Q: A phenylalanine sits on a helix of the target, between glutamates on one side and a leucine and arginines on the other. The protein is the transcriptional antiterminator Rof from Pseudomonadota, and the binder is a nanobody, numbered sequentially rather than by an antibody scheme.

Target: MIAGGAYQPIACAQHERLEFAVLRRIPLWLHYLAEDGQEHEASVMPLDVQTRQSGEWLVMRYADGSTGELRLDHLQYFEERPSAGGSDKI

Starting nanobody: QVQLVESGGGLVQAGGSLRLSCAASGRTLKITVAGWFRQAPGKERESVAAIRRSSSYTHYADSVKGRFTISRDNSKNTVYLQMNSLKPEDTAVYYCAALIKDLDNDYYTRLYWGQGTQVTVSS

A model of the two together, with the target as the first chain:
Amino acid sequence: MIAGGAYQPIACAQHERLEFAVLRRIPLWLHYLAEDGQEHEASVMPLDVQTRQSGEWLVMRYADGSTGELRLDHLQYFEERPSAGGSDKI
Amino acid sequence: QVQLVESGGGLVQAGGSLRLSCAASGRTLKITVAGWFRQAPGKERESVAAIRRSSSYTHYADSVKGRFTISRDNSKNTVYLQMNSLKPEDTAVYYCAALIKDLDNDYYTRLYWGQGTQVTVSS
Repeated sequence: MIAGGAYQPIACAQHERLEFAVLRRIPLWLHYLAEDGQEHEASVMPLDVQTRQSGEWLVMRYADGSTGELRLDHLQYFEERPSAGGSDKI
Repeated sequence: QVQLVESGGGLVQAGGSLRLSCAASGRTLKITVAGWFRQAPGKERESVAAIRRSSSYTHYADSVKGRFTISRDNSKNTVYLQMNSLKPEDTAVYYCAALIKDLDNDYYTRLYWGQGTQVTVSS
């Protein structure tokens, strides 16, 4: 968990996992710390992973079709969920 | 200005092969991950193959596994798709996509898309 102030990069391997999910078009289940200080969970489609001056960001689409952005140091946990219907490409 | 340019598409008979290439423009570009997508008429664009920076980490759609091979040449910022044993259902526009990192002082990474190249497989 990372509170405000300086951005703390996530591990390179986790960063690449997110980027790979974008290229696989594979949904993610996320567990993150919101600005209200509370834990949130969401199923999202990863759209992009971007590096900016303010840090590293996941651009994503929520189930309702809206888009959002999450700074990666607020992401506590994620896993690839390759199909809502239970299809698995392991 | 970064651009992805696909080449190698065309018309081929079923059972044939094609090799697609995707070159990233720019002199300081670094591709982190890359992939190929395809879109047939009336269908949604689907992921076909993806490759991490280490060429040993790849993923393929079930419909192409064993027939298609993704590879990359990091020194040329180029990604390839070797397509063997082609079937009429492989007919689609094929798109290259890559996450590209600028190595300047303020790093920028984002997803880039090519314009697409048509692959048509006749029976």

How do they meet?

A: The structures are predictions, and every verdict on binding is calculated from them, not measured. The nanobody's CDR1, CDR2 and framework cover the target helix carrying E16, E19, F20 and L23, while CDR3 reaches the target strand from D48 to T51. Each candidate adds mutations to the parent, the best design so far.

Q: What happens with I51W in CDR2 plus Y108Q and R110T in CDR3?

A: The candidate is far less likely to bind, by the model. In the parent, Y108 rests against target R52, I51 grazes F20, and R110 skims the strand. Afterwards no reliable arrangement is predicted, so the contacts cannot show which mutation is responsible.

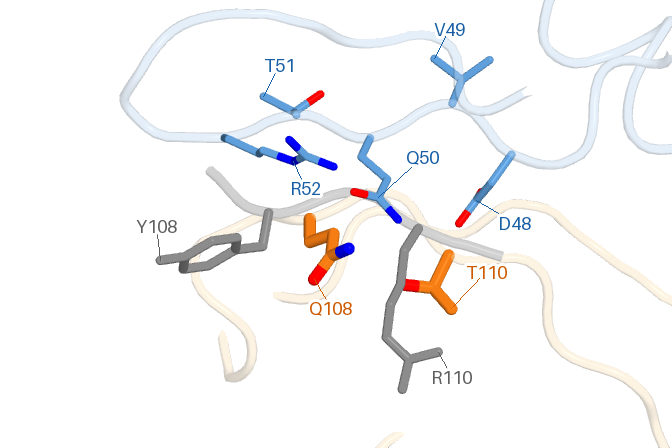
Y108Q and R110T near target D48 to R52, with old side chains gray, new ones orange and target residues blue. Dashes in these pictures mark polar contacts in a single prediction; some don't hold up in repeat predictions, and the text doesn't count them.

Q: And R52L in CDR2 with T109V in CDR3?

A: Predicted binding becomes much less likely. Binder position 52 keeps F20 but loses E16. V109 retains the backbone hydrogen bond with target T51 and adds side-chain contact there, though it lacks threonine's hydroxyl. Either mutation could carry the cost.

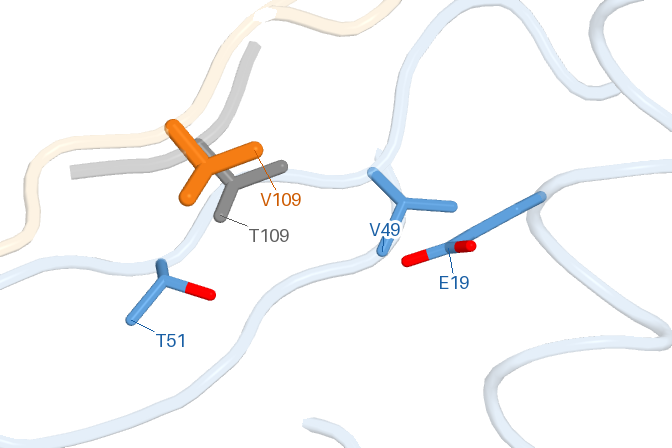
T109V with target E19, V49 and T51.

Q: What about T32K in CDR1 with Y57T in CDR2?

A: This pair is more likely to bind, by the model, and becomes the parent. T32's hydrogen bond to target E19 gives way to a salt bridge from K32, which also lies along the glutamate. T57 sits against F20, which the tyrosine only brushed, and binder R52 gains a salt bridge with E16. Charge pairing and closer fit could both contribute.

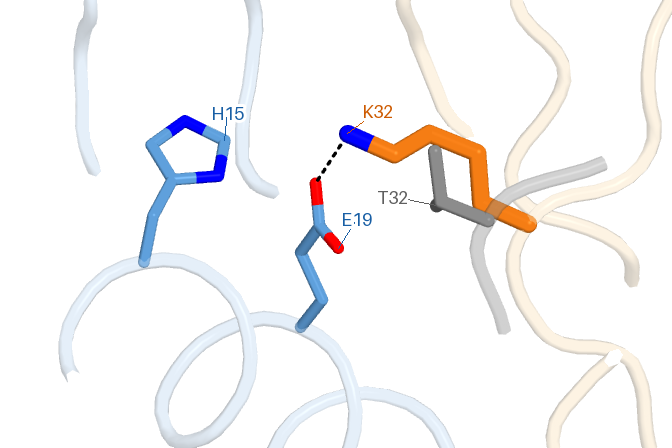
T32K with target H15 and E19.

Q: How does V33L in CDR1 fare?

A: The model rates it less likely to bind. Leucine adds target F20 to valine's contacts with E19 and L23, but K32 stops lying along E19, A50 loses L23, and binder R52 trades its E16 salt bridge for a hydrogen bond to the backbone. The longer side chain probably displaces its neighbors.

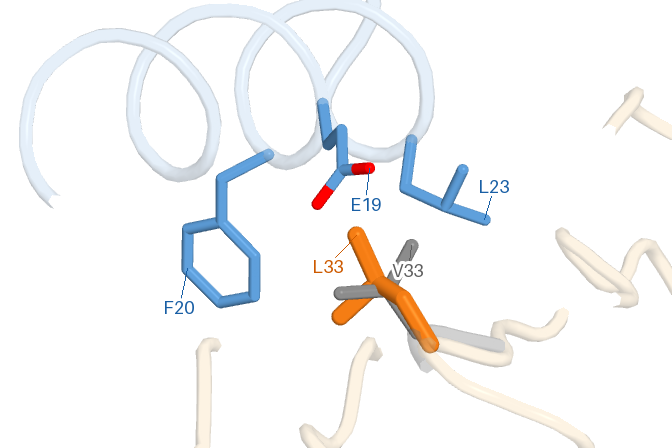
V33L with target E19, F20 and L23.

Q: And L99I in CDR3?

A: Binding is predicted to be more likely, so I99 is carried forward. Leucine touched only target E19, whereas isoleucine also reaches V22 and L23. Branching nearer the backbone seems to suit this hydrophobic patch. Elsewhere, S47 gains contact with target R25, and S54 a hydrogen bond to E16.

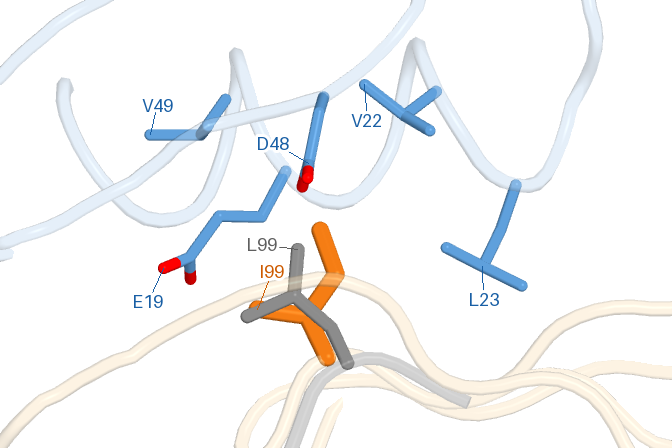
L99I with target E19, V22, L23, D48 and V49.

Q: What does T109P do?

A: It makes the design far less likely to bind, by the model. T109 pairs backbone to backbone with target T51, and with proline the complex has no dependable predicted structure. Proline lacks an amide hydrogen and constrains the chain, which plausibly breaks that pairing.

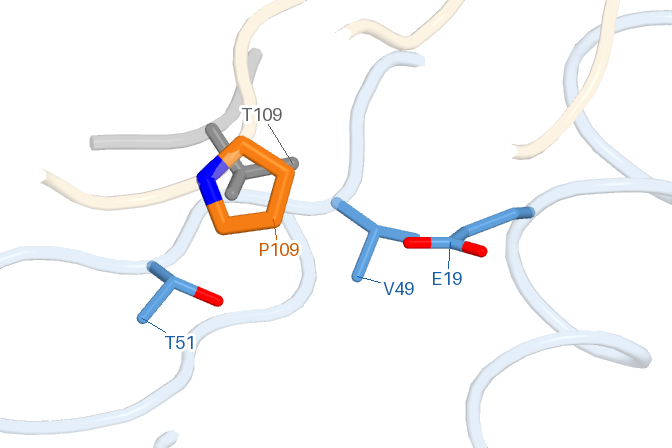
T109P laid onto the parent's pose, with target E19, V49 and T51.

Q: What about V33T with R52L and R53Y in CDR2?

A: Together they are more likely to bind in the prediction, and form the new parent. T33 keeps target E19 and L23 but leaves F20. L52 keeps F20 without the E16 salt bridge, and Y53 loses arginine's faint touch on E16. L111 gains V22, while S47 loses R25 and H59 loses F20. These contacts do not readily explain the gain. Since L52 is accepted here, the earlier loss may have come from T109V.

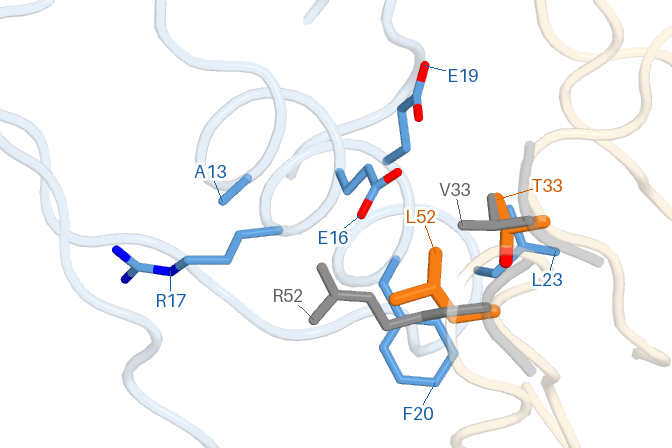
V33T and R52L with target E16, E19, F20 and L23.

Q: And S54G in CDR2 with L111I in CDR3?

A: The predicted chance of binding stays about level, so the parent stands. Glycine drops the hydrogen bond to target E16. I111 loses V22 but still touches D48 and keeps the backbone hydrogen bond to it. Neither lost contact appears essential.

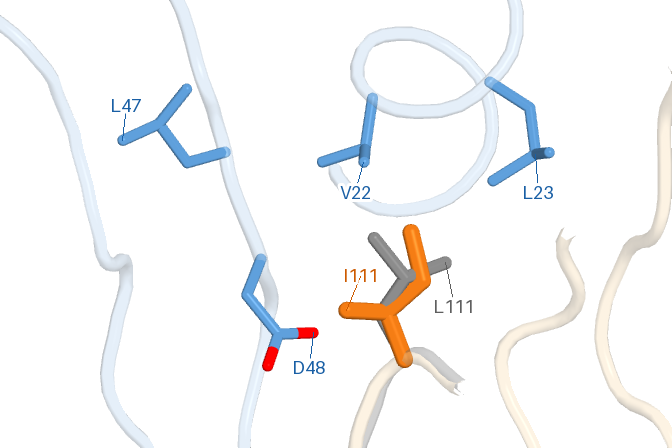
L111I with target V22, L23, L47 and D48.

Q: What if L111I comes with K101R and Y107G, also in CDR3?

A: By the model, it is about as likely to bind as the parent, which stays. Position 101 has no lasting target contact as either residue, and 107 only skims T51 with or without its ring. I111 again keeps D48 and loses V22, while L52 picks up E16.

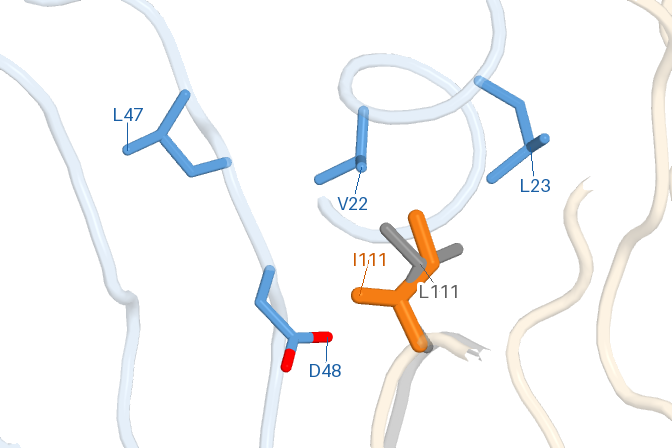
L111I beside target V22, L23, L47 and D48.

Q: How about Y107K with Y108F?

A: The model sees no real change in the likelihood of binding, and neither is kept. K107 remains marginal to target T51. F108 leans on target R52 as tyrosine did, suggesting that this contact needs no hydroxyl.

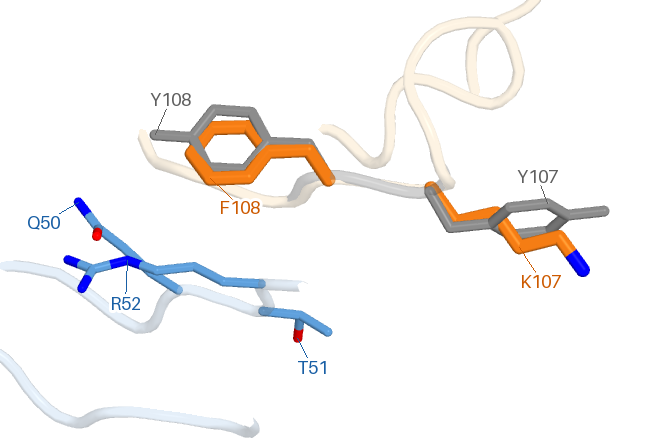
Y107K and Y108F with target Q50, T51 and R52.

Q: And L52F with D106Y and T109I in CDR3?

A: That combination is much less likely to bind, according to the model. F52 adds target E16 to its F20 contact, but S54's hydrogen bond to E16 disappears, as does position 106's to Q53. I109 keeps the T51 contacts. As with valine, a branched, purely hydrophobic residue at 109 accompanies a large loss, though neither is tested alone.

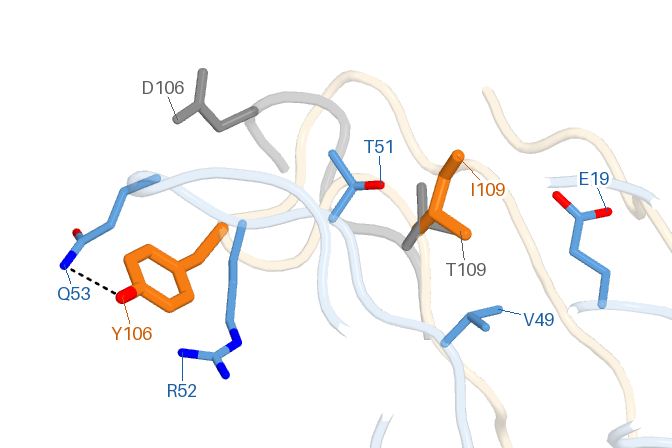
T109I and D106Y with target E19, V49, T51, R52 and Q53.

Q: What follows from K32M and G35R in CDR1 with L52W?

A: The modelled likelihood of binding falls sharply. No trustworthy complex emerges. Methionine cannot form K32's salt bridge with target E19, arginine adds bulk and charge where glycine grazed L23, and tryptophan may be too large for leucine's place against F20. Any of these could be responsible.

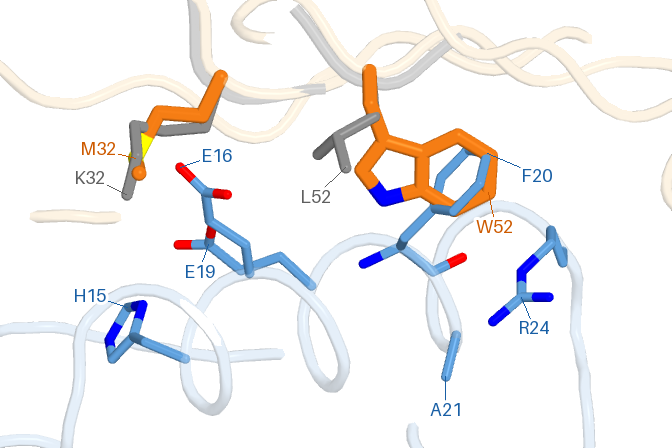
L52W and K32M laid onto the parent's pose, with target H15, E16, E19, F20 and R24.

Q: What about A34M in CDR1 with T57L and T109A?

A: Binding is about equally likely in the model, leaving the parent in place. Position 34 stays at the fringe of target L23, and L57 meets F20 as threonine did. A109 loses side-chain contact with T51 but keeps the backbone bond, so threonine's hydroxyl seems dispensable.

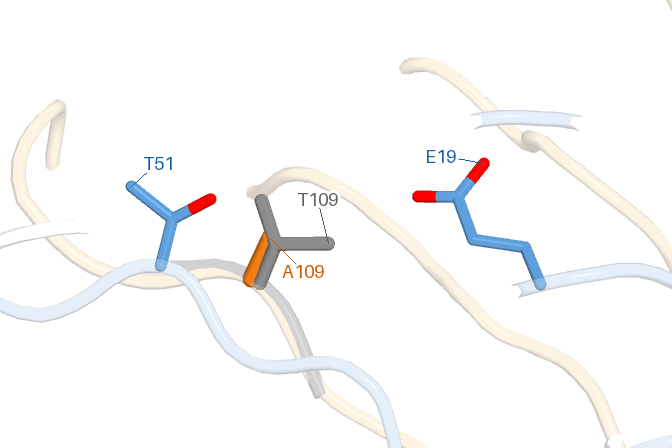
T109A with target E19 and T51.

Q: And D106Q with Y107R?

A: The candidate is no more or less likely to bind, by the model, and is not kept. The hydrogen bond from 106 to target Q53 goes, while Y108 gains contact with Q53. R107, like tyrosine, hardly reaches T51. This stretch of CDR3 looks permissive.

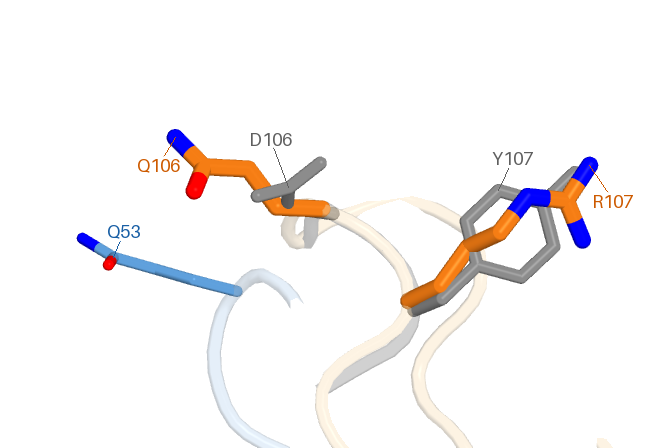
D106Q and Y107R with target Q53.

Q: How do T33F, T57S and R110Y fare?

A: They leave the design far less likely to bind in the prediction. In the parent, these positions touch target E19 and L23, F20, and Q50 respectively; now the nanobody cannot be placed with confidence. Crowding at 33 would agree with the V33L result, but the other mutations may contribute.

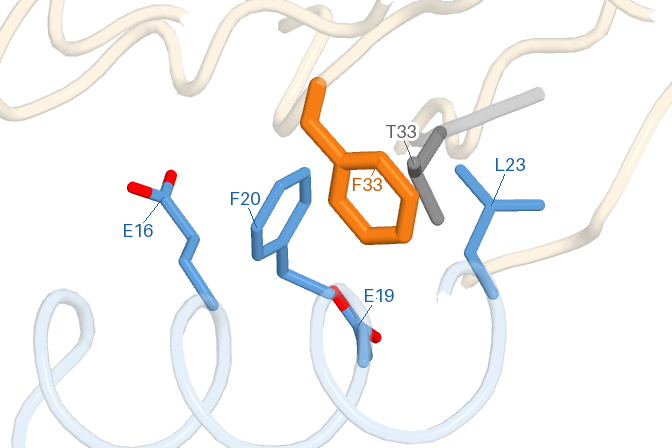
T33F with target E16, E19, F20 and L23.

Q: And L52G?

A: The model finds it roughly as likely to bind, so the parent is retained. Glycine gives up most of the contact with target F20. T33 and A50 lose L23, and S54 loses E16. However, T33 gains a hydrogen bond to E19, while Y53 reaches C12 and hydrogen-bonds to E16 through the backbone. This rearrangement may offset the losses.

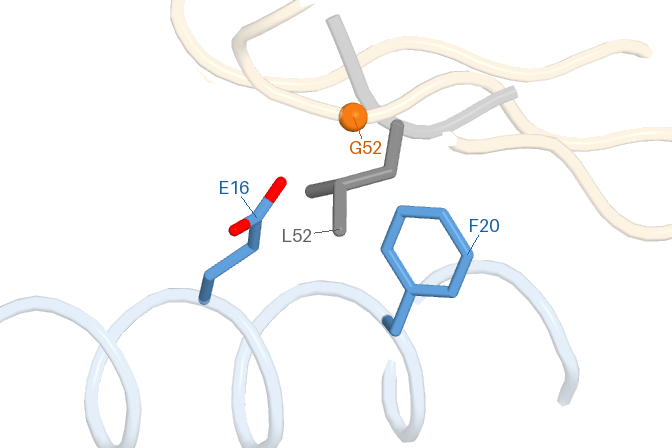
L52G with target E16 and F20.

Q: Which design comes out best overall?

A: The one carrying T32K, V33T, R52L, R53Y, Y57T and L99I. By the model it is far more likely to bind than the start, and its interface is predicted with confidence.

Final nanobody: QVQLVESGGGLVQAGGSLRLSCAASGRTLKIKTAGWFRQAPGKERESVAAILYSSSTTHYADSVKGRFTISRDNSKNTVYLQMNSLKPEDTAVYYCAAIIKDLDNDYYTRLYWGQGTQVTVSS

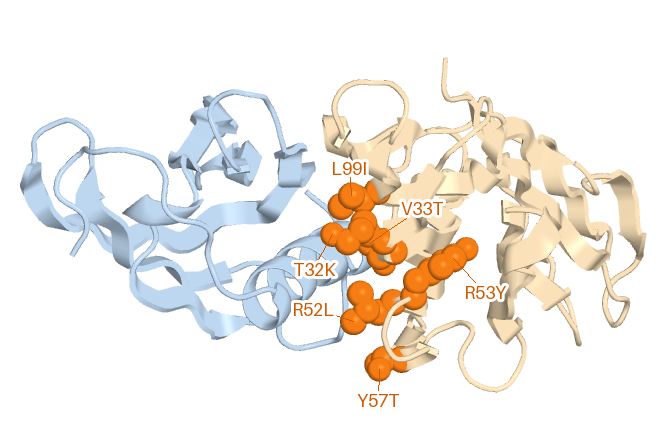
The final complex, target pale blue and binder pale orange, with side chains that differ from the start as orange spheres.

Q: What does this target want from a binder?

A: The predictions favor a close, uncrowded fit along the helix. That means lysine at binder 32 to pair with target E19, a small residue such as threonine at 33, and isoleucine at 99 against E19, V22 and L23. Only that isoleucine's benefit is shown in isolation. A50, L52 and T57 surround target F20, though 52 tolerates glycine. F37, S47 and H59, never varied, cover target L23 to R25.

Along the strand, the predictions favor backbone hydrogen bonds from binder 109 to T51 and from 111 to D48, with threonine or alanine at 109 and leucine or isoleucine at 111. Tyrosine or phenylalanine at 108 suits target R52, while 101, 106 and 107 accept substitutions.

They disfavor proline at 109 and leucine at 33. Aromatics at 33 or 52, valine or isoleucine at 109, and replacements for R110 are also suspect, although those losses all came alongside other mutations.